# Fitting a minibinder to a bacterial toxin

The target was a bacterial toxin, possibly a single domain of it: MARLDAYPLVRVTWHDAYTLGNNEWRDLDDIKDEPCVVYSVGYWLKRKRSRHLVLIQSCADDEQVDNVLLIPMGMVKKVERLRIPHKPRKAR

The minibinder started as: MKKDISVEFQDNGSHSDQMLFTDEKEASLAFVTRNVKTGRYIVVLHYPKKGRPVLRSYRAKNLDELLEVLEEKTPFKEFVDFMKEEIEKHWRNQ

Structure prediction before any mutation:
């Protein structure tokens, strides 16, 4: 695997599946169609023809990774690149 | 406020409150969200260590736990102090 910093750090806005239910009956008209909006941050491990957007959400000093989130592409609403500050500061 | 540490507020409708903290001196960032329905928080910390990125994600059940997580997990005192102050100011009492 290439070094983790070769991938963009992104914030992903996506809609997760969720259950409506607290062991209580409800009328059909009371079923609200609202998205469960989730924001996730991590390094975006880009792959060709991937069915999922793959986020690396944790990394160790030795380049091992953990907390890998696979978001089905159909649930992804927005991907935004985050700027990582640098020292000393330079214009890009 | 110091020039090297800043916060950006982002509101994506009624889903969450968000703060993106950056510390230019320490080359670090923190992304903090509050779920407006559950009152729970997520913190994403990104900082350099020996030239390599460290990325960690933490959860907090309430504001006090959020502040504890930031103090415990963030390696830079000035960055922590700035974040805690802004979070207290904007989220403690609504």
């Amino acid at each position: 695997m290439a070094r983790l910093d070769a991938y963009p750090l992104v914030r992903v806005t996506w809609h997760d599946a969720y259950t409506l239910g607290n062991n209580e009956w409800r009328d059909l008209d009371d079923i609200k169609d609202e998205p469960c909006v989730v924001y996730s941050v991590g390094y975006w491990l880009k792959r060709k023809r991937s069915r999922h957007l793959v986020l690396i959400q944790s990394c160790a000093d030795d380049e091992q990774v953990d907390n890998v989130l696979l978001i089905p592409m159909g649930m992804v609403k927005k991907v935004e690149r985050l700027r990582i500050p640098h020292k000393p500061r330079k214009a890009r | 406020m110091k020039k090297d540490i800043s916060v950006e507020f982002q509101d994506n409708g009624s889903h969450s409150d968000q703060m993106l903290f950056t510390d230019e001196k320490e080359a670090s960032l923190a992304f903090v969200t509050r779920n407006v329905k559950t009152g729970r928080y997520i913190v994403v910390l990104h900082y350099p260590k020996k030239g390599r990125p460290v990325l960690r994600s933490y959860r907090a059940k309430n504001l006090d736990e959020l502040l504890e997580v930031l103090e415990e997990k963030t390696p830079f005192k000035e960055f922590v102090d700035f974040m805690k102050e802004e979070i207290e100011k904007h989220w403690r009492n609504q």

All structures and binding outcomes here were computed, and none was measured in an experiment.

## The strands and their neighboring loops

The way I see it, L29F was a predicted loss for binding against the starting design, the initial reference. The binder's L29, on strand 3, had only grazed the target's L9, R83 and P85, and with phenylalanine the binder could not be placed reliably. The rigid ring may have fitted poorly there.

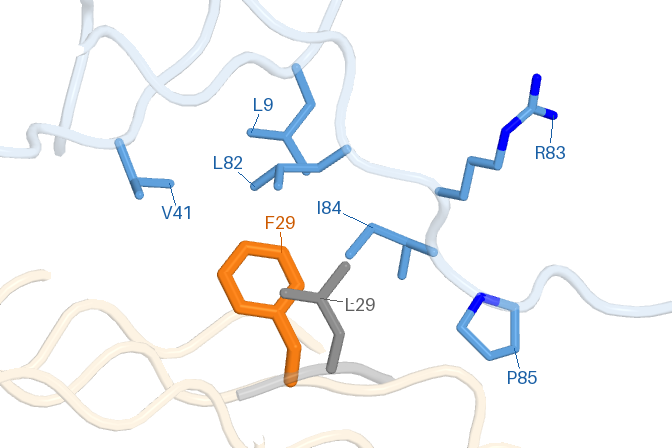
L29F near the target's L9, R83 and P85, with the old side chain gray, the new one orange and target residues blue. Throughout, dashed lines are the polar contacts of just the one model drawn; the text goes by what most predictions agree on, which may be fewer bonds.

The E24K, K25D mutant was predicted to bind about as well as the reference, which stayed in place. In a changed pose, binder loop position 24 lost its salt bridge to the target's R83 and its packing against P85. The new D25 made a backbone hydrogen bond to R83, perhaps compensating.

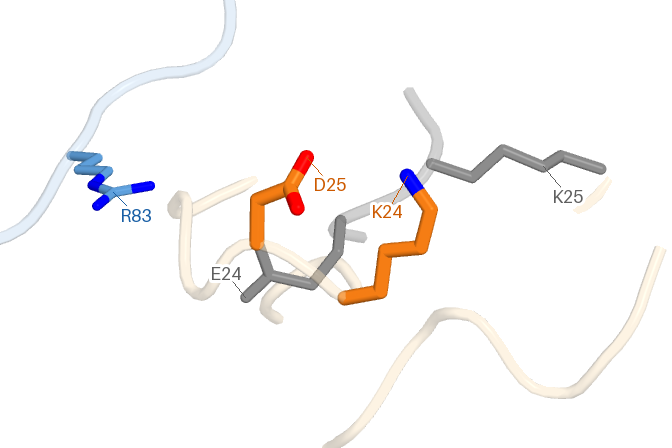
E24K and K25D beside the target's R83, with the old binder laid onto the new pose.

With K37A and S57I, modelled binding held steady, and neither was kept. Binder loop position 37 had no lasting contact either way. On strand 5, serine had brushed the target's Q57, S58 and N67, whereas isoleucine rested against S58 and C59 in a different pose.

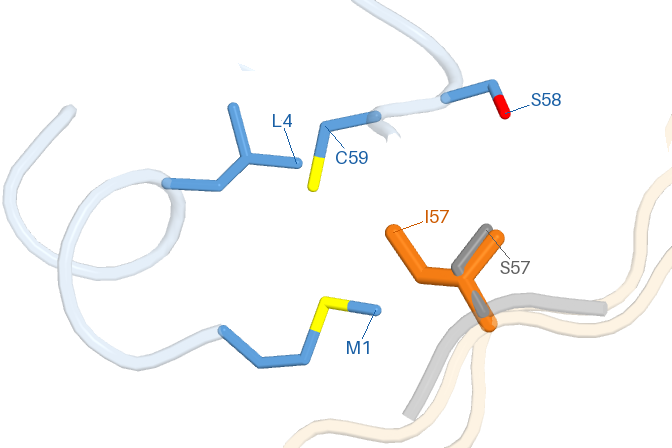
S57I near the target's S58 and C59, with the old binder laid onto the new pose.

L55S came out as a loss for predicted binding. This strand 5 leucine had packed against the target's Y43 and Q57 while its backbone hydrogen-bonded to that of C59. The mutant had no dependable pose. Serine can make the same backbone bond, so the missing hydrophobic bulk was the likelier cause.

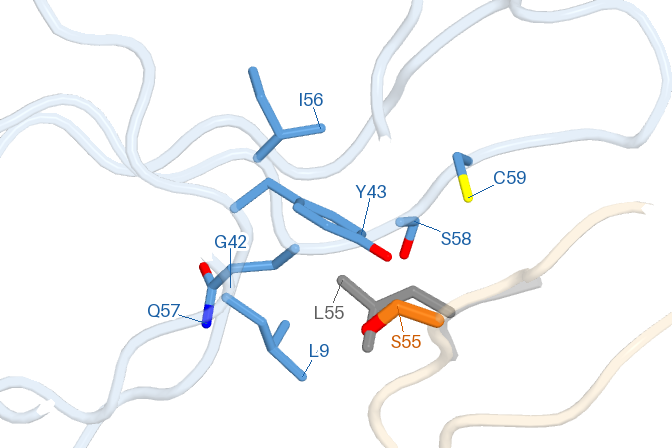
L55S near the target's Y43, Q57 and C59, with the mutant laid onto the earlier pose.

The E24K, E26T mutant was about as good a predicted binder as the reference and was set aside. The binder's K24 still lay against the target's P85 but lacked the salt bridge to R83, suggesting that bridge was dispensable. Position 26 remained unengaged. Elsewhere, the binder's P53 gained packing with the target's C59, while its S16 and A27 lost theirs with Y39 and H86.

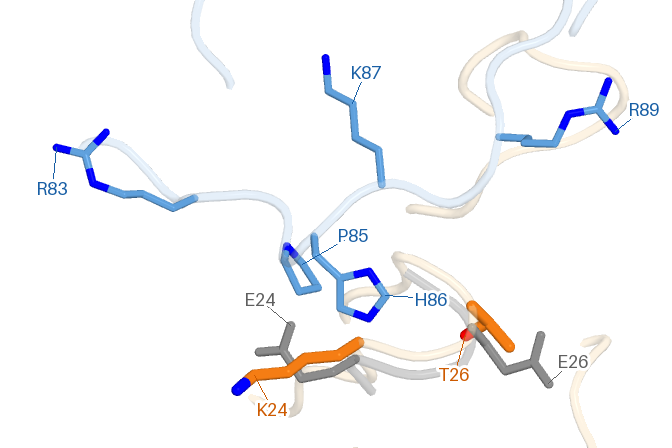
E24K and E26T near the target's R83, P85 and H86.

R52Y was tried, and computed binding dropped. The binder's loop arginine had hydrogen-bonded to the backbone of the target's D61, and tyrosine left the pose uncertain. A flexible, positive side chain probably suited this acidic stretch better than an aromatic ring.

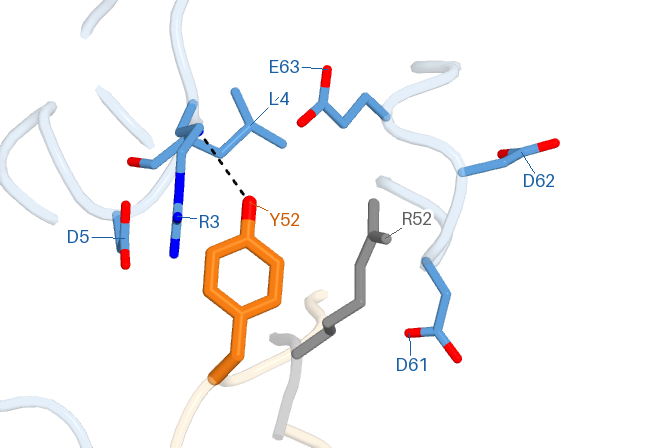
R52Y near the target's D5, D61, D62 and E63.

As I read it, K37A alone was a non-event for predicted binding, and it was not kept. Neither side chain held on to the target. Elsewhere, the binder's E8 gained a salt bridge to the target's R11 and its S57 a hydrogen bond to N67, while its H46 stopped packing against Y43.

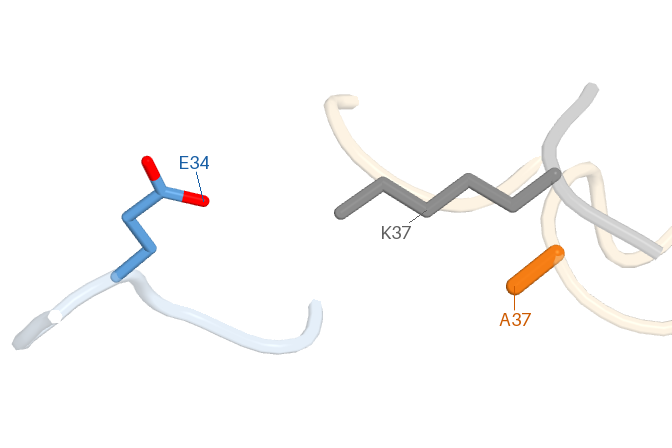
K37A with the target's E34.

## The face of the sheet

The F31W mutant was a worse predicted binder than the reference. On strand 3, phenylalanine had nestled against the target's R11, Y39 and V41, but tryptophan yielded no convincing placement. Both are aromatic, so the larger ring's size or shape was probably the trouble.

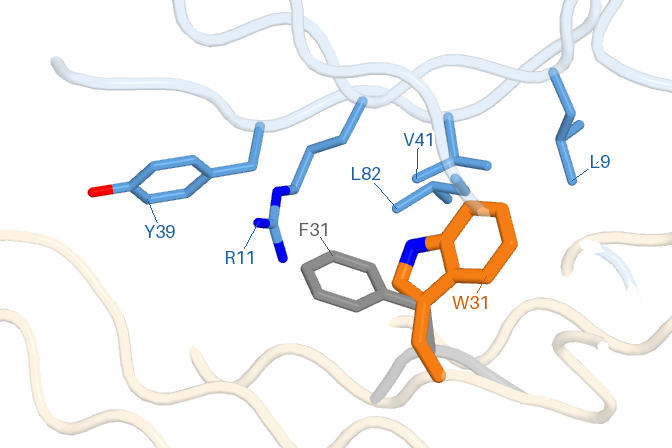
F31W near the target's R11, Y39 and V41, with the mutant laid onto the earlier pose.

With I42F, modelled binding rose sharply, and this mutant became the reference. The strand 4 isoleucine had made no lasting contact, whereas phenylalanine lay against the target's Q57 and N67. Its longer reach plausibly closed a gap, offering a flat face to those amide side chains. The binder also gained a salt bridge from E8 to the target's R11, and its L20 and S57 settled against the target's L82 and Q57, respectively.

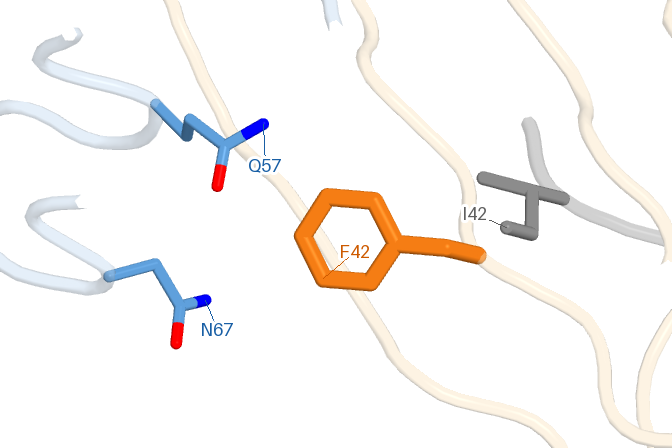
I42F beside the target's Q57 and N67.

## The rim of the interface

D23L with G51K was a predicted gain for binding, and both were carried into the reference. Binder position 23, on strand 2, only skimmed the target's P85 before and after. The new loop lysine just reached the target's R3, where glycine had no steady partner, and the binder's L20 lost its packing with L82. These contacts did not explain the gain, and neither replacement was tested alone.

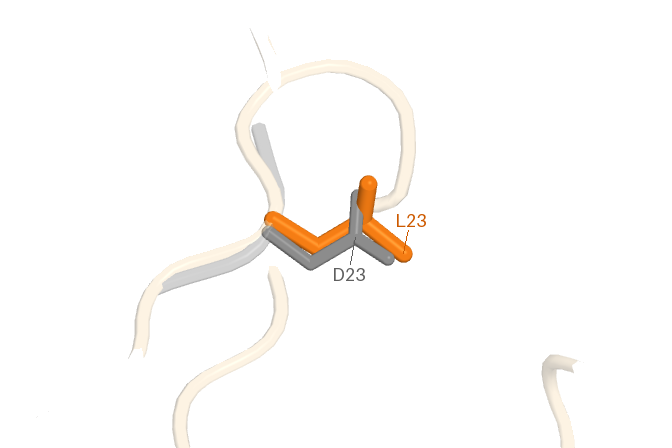
D23L, with no target residue close enough to draw.

The T33M mutant was predicted to bind far worse than the reference. The strand 3 threonine had only brushed the target's Y39, and with methionine no reliable pose emerged. The longer chain may have crowded the interface, or the strand may have missed threonine, whose branched shape favors sheets.

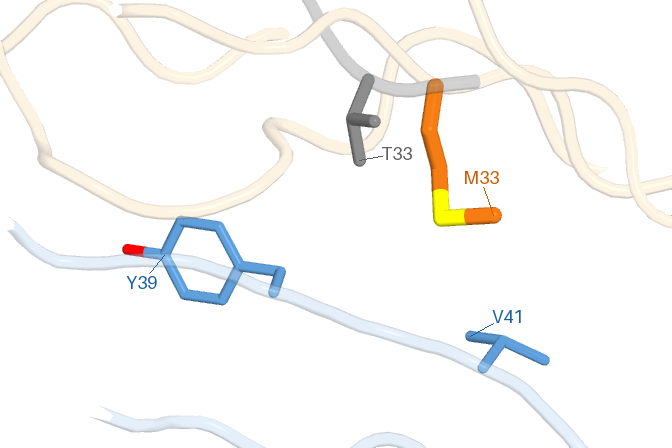
T33M near the target's Y39 and V41, with the mutant laid onto the earlier pose.

R52I came next, and computed binding fell. In this reference, arginine packed against the target's E63 and formed a salt bridge with it, besides bonding to the D61 backbone. Isoleucine traded these for packing against the target's D5, and the binder's L29 lost its contact with L82. Together with R52Y, this suggested that the loop benefited from arginine's charge and hydrogen bonding.

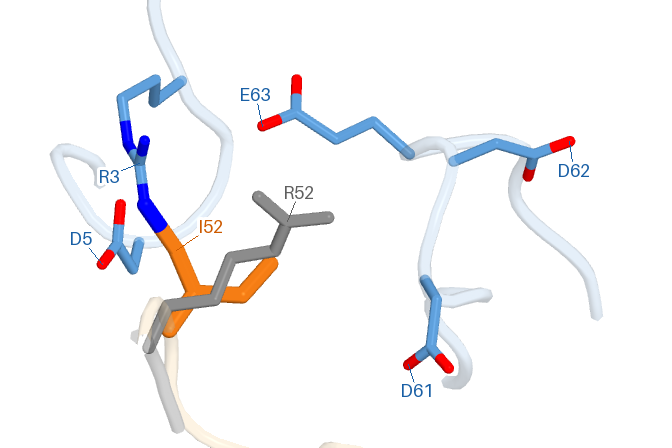
R52I near the target's D5, D61 and E63.

E24Y was, to my eye, a large loss for predicted binding. The binder's glutamate by now only grazed the target's P85 and H86, yet the tyrosine mutant could not be placed with confidence. Such faint contacts did not explain the drop. Lysine had been tolerated here in earlier paired replacements, so lost negative charge alone seemed an unlikely cause.

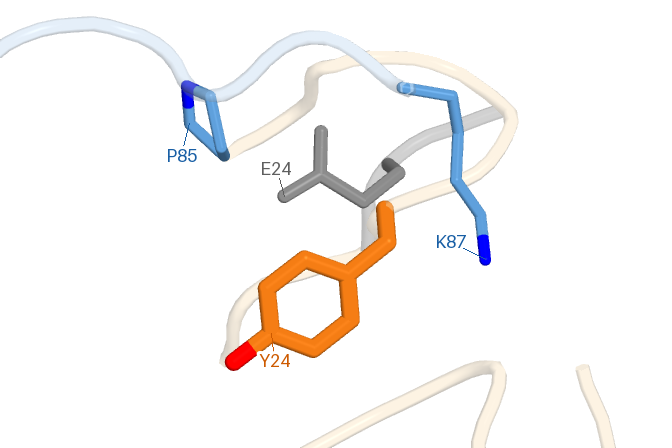
E24Y near the target's P85 and K87.

## Around the target's Q57 and Y39

The F42N, R56V mutant was a far worse predicted binder than the reference. Asparagine gave up the ring's packing against the target's Q57 and N67, keeping only a light touch on Q57. Valine lost arginine's hydrogen bond to the target's C59 backbone and merely skimmed Q57 and S58. The binder's L29 also came away from the target's L82. Removing the ring probably hurt, given I42F, but the two effects could not be separated.

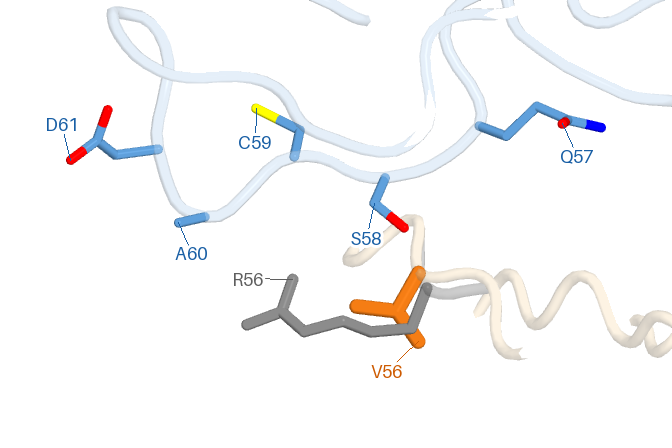
R56V near the target's Q57, S58 and C59.

With S16R, predicted binding rose, making this mutant the reference. The strand 2 serine had lightly touched the target's V37, V38 and Y39. Arginine formed a salt bridge with the target's D16, and reaching that charge likely helped. The binder's Q10 gained packing against Y39, its Q18 switched a hydrogen bond from the target's R11 to the Y39 backbone, and its F31 lost packing with R11 and S40.

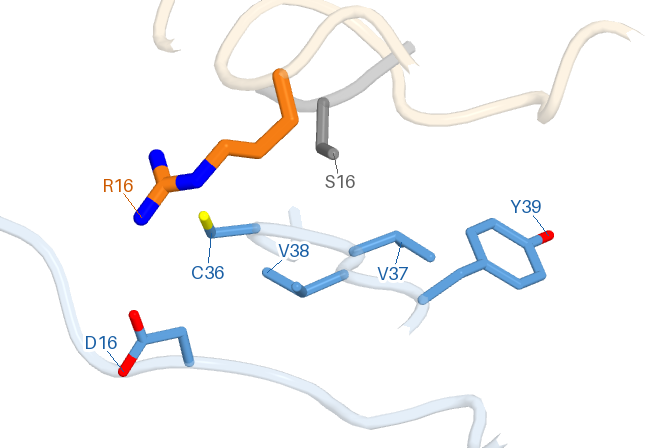
S16R near the target's D16, V37, V38 and Y39.

Q10V amounted to a loss for modelled binding. The binder's loop glutamine had both hydrogen-bonded to the target's R11 and leaned on Y39. Valine kept the packing, but its side chain cannot hydrogen-bond, which probably cost more than the binder's N12 gained by settling against the target's V37.

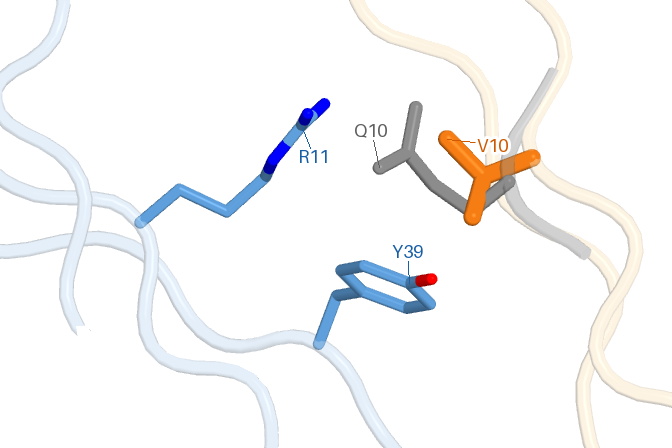
Q10V beside the target's R11 and Y39.

## The whole interface

The best design carried S16R, D23L, I42F and G51K, and was predicted to bind far better than the start, with a confidently modelled interface.

Its sequence was: MKKDISVEFQDNGSHRDQMLFTLEKEASLAFVTRNVKTGRYFVVLHYPKKKRPVLRSYRAKNLDELLEVLEEKTPFKEFVDFMKEEIEKHWRNQ

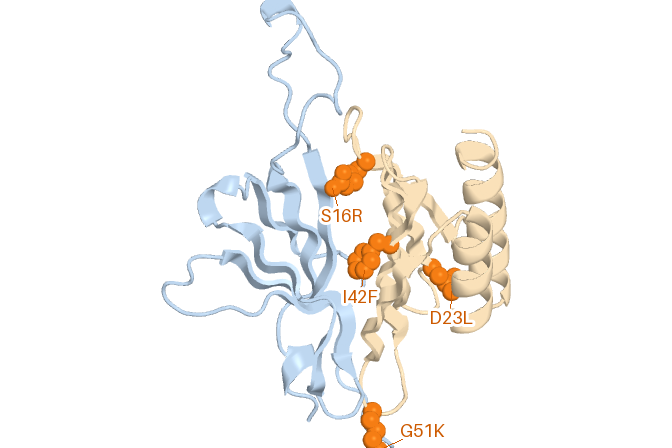
The final complex, with the target pale blue, the binder pale orange and side chains that differ from the start as orange spheres.

The predictions favored a binder with a closely fitted, largely hydrophobic sheet face. That meant phenylalanine at 42 against the target's Q57 and N67, phenylalanine at 31 against Y39 and V41, leucine at 55 against Y43 and Q57, and leucine at 29 against L82. The binder's H46, never replaced, met the target's L9 and Y43, while strand 5 hydrogen-bonded along the target's Q57 to C59.

Around that face, they favored long polar side chains with matching partners: arginine at 16 for the target's D16, arginine at 52 for E63, and glutamine at 10 for R11. The binder's L23 and K51 were supported only as a pair.

They argued against extra bulk at binder positions 29, 31 and 33, tyrosine at 24, and exchanging the polar contacts at 10 and 52 for hydrophobic ones. They also disfavored a small polar residue at 55, and probably at 42.